The target is large ribosomal subunit protein eL13 from Thermoprotei.

Target sequence: MEVPKAEVLTPILRKDAGKKPKRRTGKGFSKGELEAVGLDFKRALKLGLPIDKRRKTVHEWNVEKLRKYLSNITGRKE

Starting binder sequence: SPSVRELIEELERMGEDEDGRAFARIILELHDSGQLNEDTLENMDDNYREMEREPGYSPAERRMIREMRRRVRELRRRLAQ

Co-folded model of the target and the binder:
Amino acid sequence: MEVPKAEVLTPILRKDAGKKPKRRTGKGFSKGELEAVGLDFKRALKLGLPIDKRRKTVHEWNVEKLRKYLSNITGRKE
Amino acid sequence: SPSVRELIEELERMGEDEDGRAFARIILELHDSGQLNEDTLENMDDNYREMEREPGYSPAERRMIREMRRRVRELRRRLAQ
């Protein structure tokens, strides 16, 4: 059991036009992803979450990871 | 274990500001939920280290990142004794 890692999409290179982007481990969760679960910067930092200030995307798979992590810590599963 | 819980509670009592006490409470929740171990603490330190390298943070944000990293490293040191 560990601190969740953000997954992001790789850029599609010109030679790979028409291919699906791949998921990869990113530097951290975006502000929008943290806000989607009710976290600001200070709270996310105290929870040990990786944060990437440059990312602007909001991916549902990252939001779901964050919800799961918070549910496990707070006991609000039910 | 009881000794880990006692250490975390001691760190909370010795916390002189709200940020230190809030950190201790979160660590205690991780411990009580079975999620606190050396791997978790190492991951937290790695995350803070990567954030320290990111150039976009304000001075206030950098102070918070550095302070959180210091607290995690101190906890790791105390638990290794």

All structures and effects on binding described here are computed predictions, not laboratory measurements.

Q: Hypothetically, would A22G with Y48K make this binder worse or better at binding the target?

A: Far worse, by prediction. In the starting design, binder Ala22 in helix 2 rests against target Lys46. Binder Tyr48 in helix 3 lies against target Leu45 and Gly48 and hydrogen bonds to the Leu45 backbone. The variant has no reliable bound arrangement. Glycine may loosen the helix, and lysine puts a charge where a ring covered nonpolar surface, but their effects cannot be separated. The starting design remains the reference for comparison.

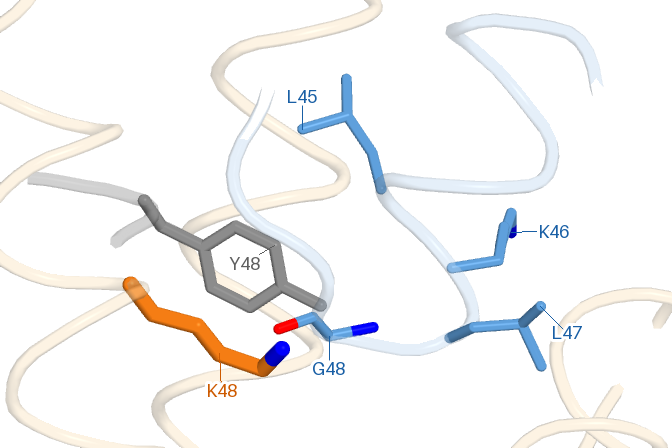
Y48K near target Leu45, Lys46, Leu47 and Gly48, with the old side chain gray, the new one orange and target residues blue. The close-ups each come from a single predicted structure, whose polar contacts are dashed; the text counts only contacts that most of the models share.

Q: Is the M14R variant predicted to bind the target more strongly?

A: Yes, its predicted binding is stronger. Position 14 sits in binder helix 1, where neither methionine nor arginine keeps a steady contact with the target, so the contacts do not explain the gain. M14R is carried forward in the new reference.

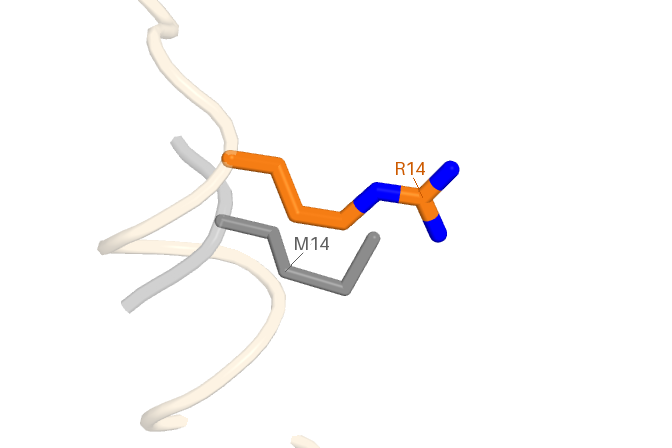
M14R, with no target residue close enough to be drawn.

Q: Does binding rise after G15A and Y57F?

A: Yes, modelled binding rises. Both replacements lie in binder loops, and position 15 has no lasting target contact before or after. Binder Tyr57 leans on target Phe41 and Lys53 and hydrogen bonds to the Ile51 backbone. Phenylalanine keeps the first two contacts and trades the bond for packing against Ile51. Binder Met51 also reaches target Pro50, while the backbone of binder Gly56 loses a hydrogen bond to target Lys53. This largely nonpolar patch may prefer a ring without a hydroxyl, though neither replacement can be credited alone. Both join the reference.

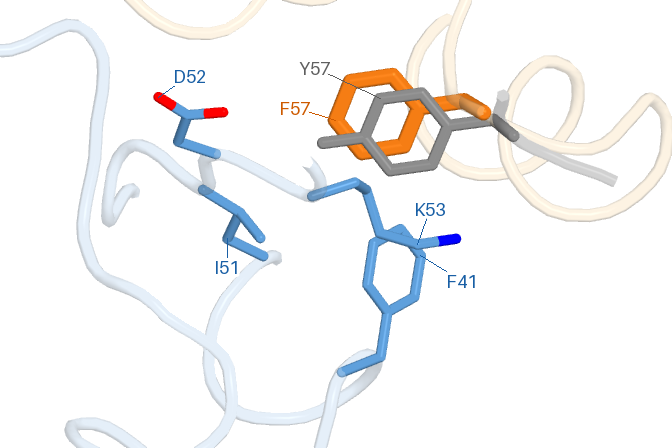
Y57F beside target Phe41, Ile51, Asp52 and Lys53.

Q: True or false: Q35V would cost the binder some of its binding to the target.

A: False; predicted binding is about the same. Gln35, in a binder loop, touches target Met1 and hydrogen bonds to the backbone of target Asn72. Valine keeps only the Met1 contact. Elsewhere, binder Asp19 loses its salt bridge to target Lys42 and its packing against Lys46, which suggests that these contacts are dispensable here. The reference keeps Gln35.

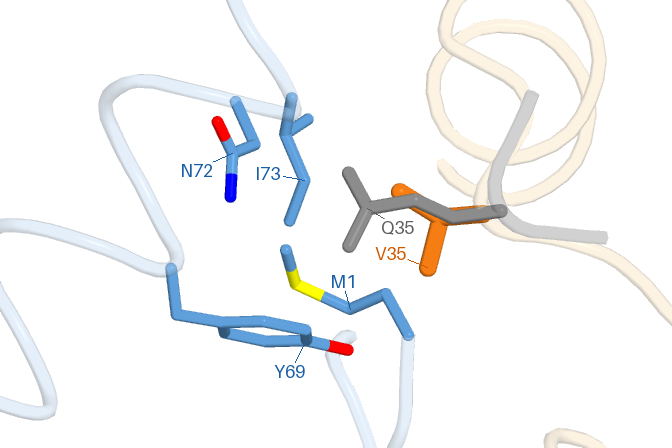
Q35V with target Met1, Tyr69, Asn72 and Ile73.

Q: Would L30N make the binder worse or better at binding?

A: It is computed to be much worse. Leu30 in binder helix 2 sits against target Ile73, whereas asparagine only grazes Ile73 and Tyr69. Other contacts shift: binder Met64 gains some, but binder Tyr48 and Phe57 lose their packing against target Leu45 and Phe41, respectively. A polar amide is probably a poor partner for the hydrocarbon side chain of Ile73. Leu30 stays.

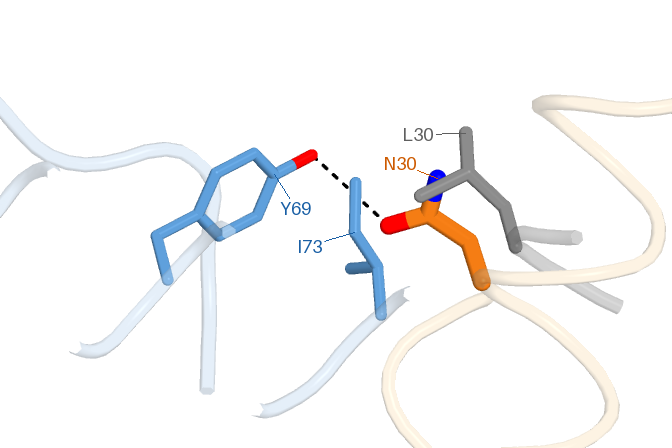
L30N facing target Tyr69 and Ile73.

Q: Is the variant with F23H and M44E predicted to bind more strongly?

A: No, it is expected to bind far more weakly. In the reference, binder Phe23 in helix 2 just brushes target Lys46, and binder Met44 in helix 3 covers target Gly48. The variant cannot be placed on the target with confidence. Burying a carboxylate against glycine could be costly, and histidine could disturb the binder's own packing. Either or both may be responsible, and neither is kept.

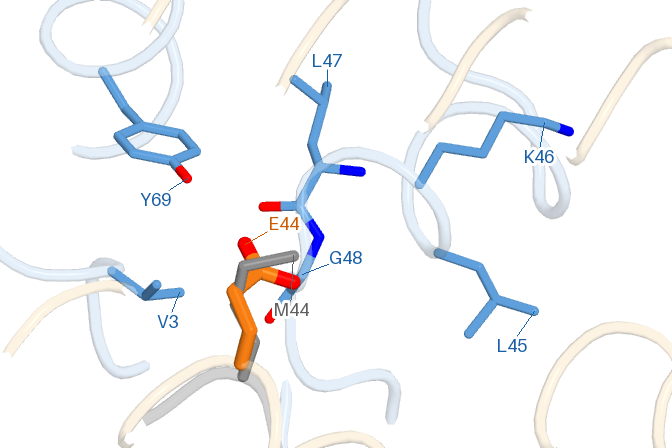
M44E overlaid on the reference pose, near target Val3, Leu47, Gly48 and Tyr69.

Q: Does binding increase after E61W?

A: No, predicted binding falls steeply. Glu61 in binder helix 4 lies along target Phe41 and forms a salt bridge with target Lys53. With tryptophan, no dependable complex emerges. Glutamate offers a short carbon stem to the ring and a negative charge to the lysine, while tryptophan lacks the charge and may crowd the site. The reference is unchanged.

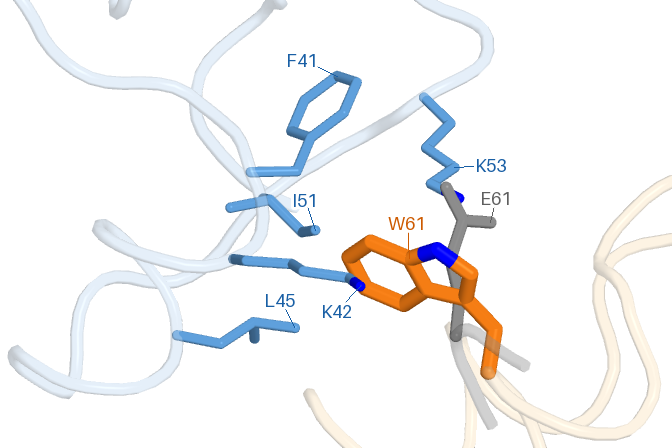
E61W among target Phe41, Lys42, Leu45, Ile51 and Lys53.

Q: True or false: F23N would cost the binder some binding.

A: True, and the predicted loss is large. Binder Phe23 makes only glancing contact with target Lys46, yet the asparagine variant finds no convincing position on the target. So small a contact hardly explains the loss; the ring may instead support the binder's fold. Phe23 is retained.

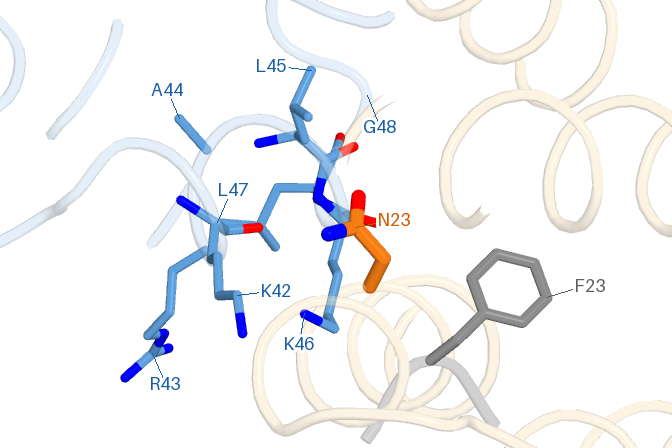
F23N laid onto the reference pose, with target residues Lys42 through Gly48.

Q: Hypothetically, would E29R worsen or improve binding?

A: It greatly worsens modelled binding. Glu29 in binder helix 2 touches target Ile73, and so does arginine. Farther away, binder Asp19 loses its salt bridge to target Lys42, and binder Asp19 and Ala22 stop packing against target Lys46, although binder Tyr48 and Met64 gain contacts. The local contact does not account for the result, but reversing a negative charge may be unfavorable against this lysine-rich site. The reference keeps Glu29.

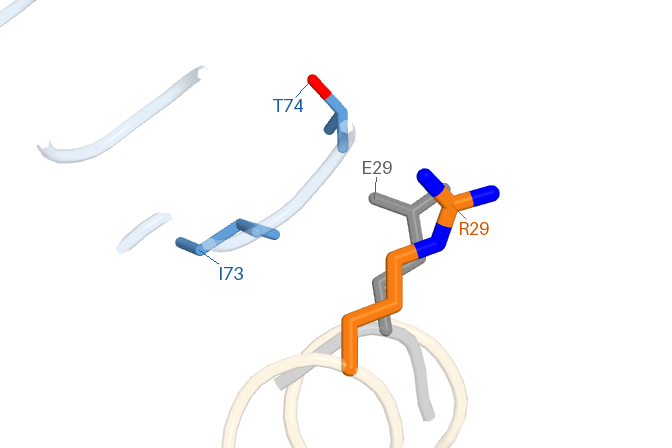
E29R next to target Ile73 and Thr74.

Q: Is the M51E variant predicted to hold the target more tightly?

A: No, its predicted binding is far weaker. Met51 in binder helix 3 nestles against target Leu45, Pro50 and Ile51, and with glutamate the binding mode becomes uncertain. Flexible, nonpolar methionine suits these three hydrophobic residues. A carboxylate would probably have to shed water there with little compensation. Met51 stays.

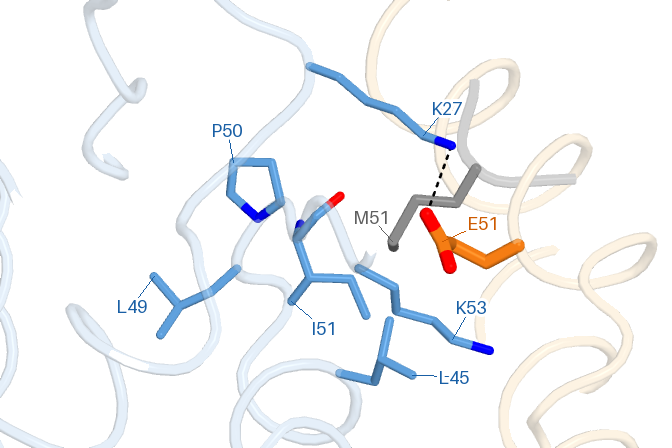
M51E with target Lys27, Leu45, Pro50, Ile51 and Lys53.

Q: Does binding rise when F57V and E61F are made together?

A: No, computed binding drops sharply. In the reference, binder Phe57 contacts target Phe41, Ile51 and Lys53, while binder Glu61 touches the same Phe41 and pairs with Lys53. The variant yields no trustworthy interface. Valine may be too short to span the patch, and phenylalanine at 61 cannot form the salt bridge, but the share of each is unknown. Neither is carried forward.

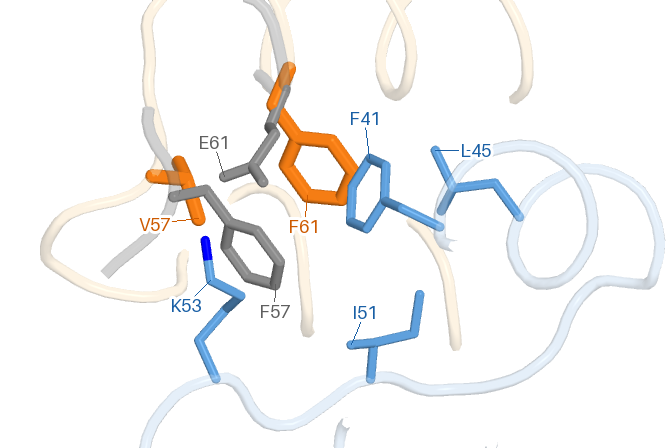
F57V and E61F overlaid on the reference pose, with target Phe41, Leu45, Ile51 and Lys53.

Q: True or false: I65N would weaken the binder's hold on the target.

A: True; much of the predicted binding is lost. Ile65 in binder helix 4 fits against target Phe41 and Leu45, whereas the asparagine variant has no well-defined placement. The two side chains are broadly similar in size, so the likely problem is a polar group in a hydrophobic contact. The reference keeps Ile65.

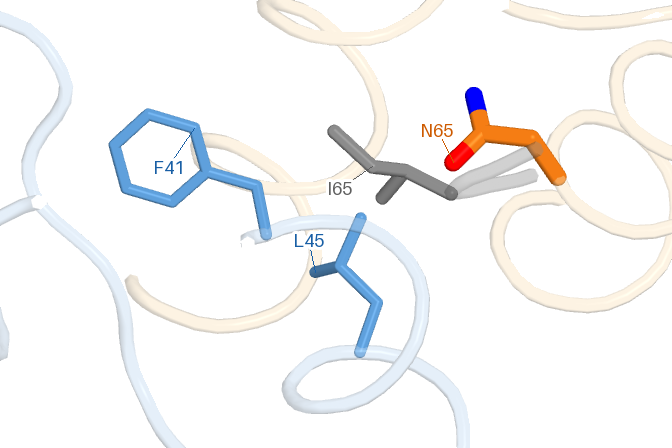
I65N opposite target Phe41 and Leu45.

Q: Would M44Y make this binder worse or better at binding the target?

A: Far worse, according to the prediction. Binder Met44 lies over target Gly48, and tyrosine leaves the complex without a reliable geometry. Because glycine has no side chain, the two proteins can approach closely here, perhaps too closely for a rigid ring. Together with the earlier variant containing glutamate, this is consistent with a preference for a flexible, nonpolar side chain. Met44 stays.

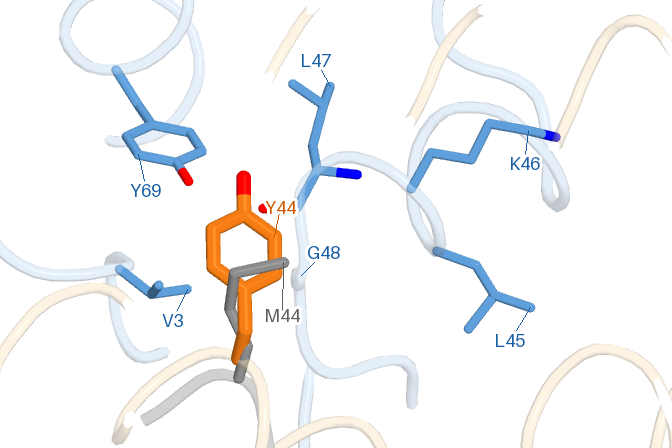
M44Y laid onto the reference pose, near target Val3, Leu47, Gly48 and Tyr69.

Q: Is the variant with Q35Y and F57W predicted to bind more strongly?

A: No, it is predicted to bind more weakly. Binder Tyr35 keeps glutamine's contact with target Met1, adds packing against Asn72 and Ile73, and hydrogen bonds to Asn72. Binder Trp57 still meets target Ile51 and Lys53 but exchanges Phe41 for Leu45. Among other shifts, binder Gly56 regains its hydrogen bond to target Lys53, while binder Asp19 and Glu54 lose contacts. The larger ring at 57 may displace the binder, though neither replacement is tested alone. New contacts need not add up to a better fit, and the reference stands.

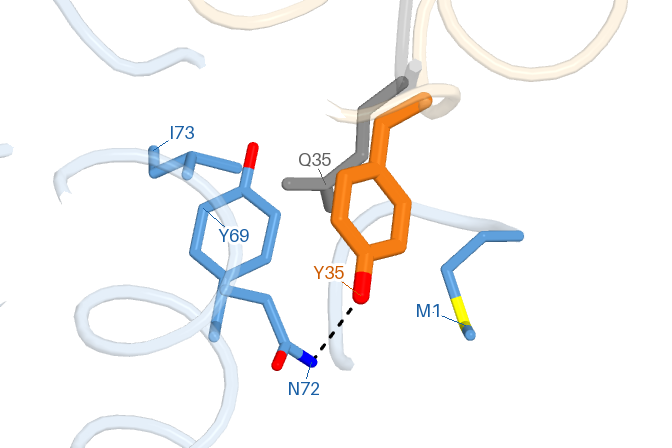
Q35Y beside target Met1, Tyr69, Asn72 and Ile73.

Q: Does binding go up after Q35R?

A: No, predicted binding stays roughly flat. Binder Arg35 rests against target Met1 and Asn72 but lacks glutamine's hydrogen bond to the Asn72 backbone. Since valine is also tolerated, this loop position seems to demand little in size or charge. The replacement is not adopted.

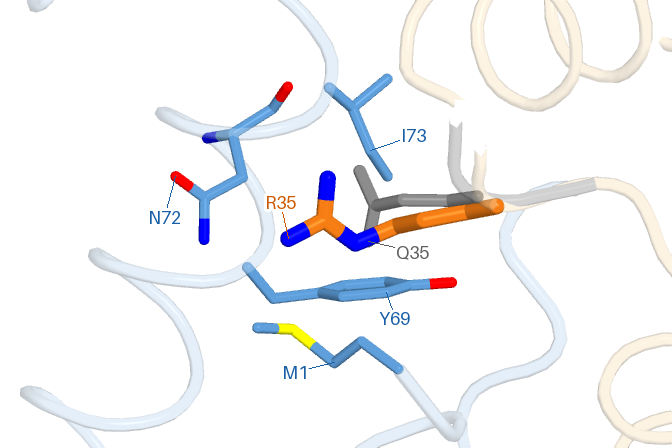
Q35R near target Met1, Tyr69, Asn72 and Ile73.

Q: True or false: E61Y would cost the binder some of its binding.

A: True, the expected cost is heavy. Binder Glu61 engages both Phe41 and Lys53 of the target, while the tyrosine variant settles into no clear bound arrangement. Every variant with an aromatic residue here fares badly, which could reflect the missing salt bridge, the added bulk or both. The reference keeps Glu61.

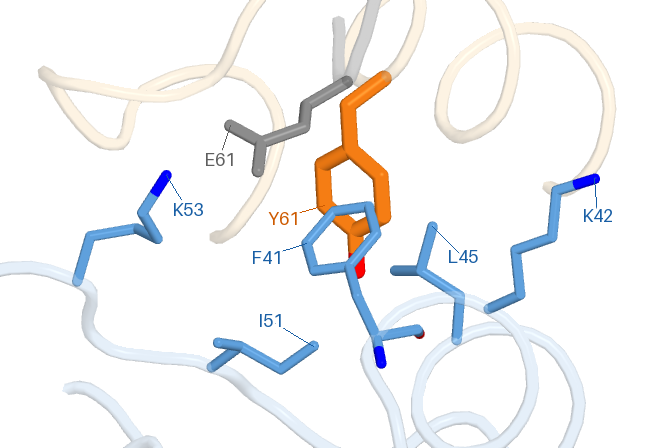
E61Y overlaid on the reference pose, with target Phe41, Lys42, Leu45, Ile51 and Lys53.

The best design overall carries M14R, G15A and Y57F. It is predicted to bind far better than the starting design, through a confidently modelled interface.

Final binder sequence: SPSVRELIEELERRAEDEDGRAFARIILELHDSGQLNEDTLENMDDNYREMEREPGFSPAERRMIREMRRRVRELRRRLAQ

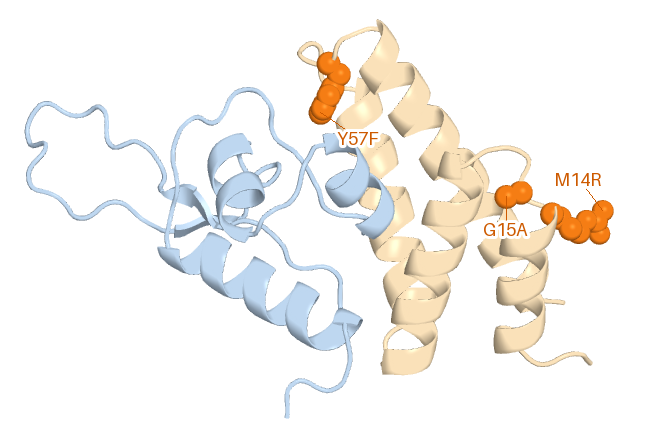
The whole final complex, with the target pale blue, the binder pale orange and the side chains changed by M14R, G15A and Y57F as orange spheres.

The predictions favor a binder that covers target Phe41, Leu45, Gly48, Pro50 and Ile51 with well-fitted, largely nonpolar side chains: flexible methionines at 44 and 51, rings at Tyr48 and Phe57, and aliphatic Ile65. Binder Leu30 extends this cover to target Ile73. They also favor glutamate at binder position 61, which pairs with target Lys53, and glutamate over arginine at 29. Binder Phe23 and Arg14 appear to matter despite little or no target contact, whereas position 35 accepts varied side chains. The changes to avoid are polar or charged replacements at the hydrophobic positions, charge reversal at 29, aromatic rings at 44 or 61 and, less certainly, a much smaller or larger side chain at 57.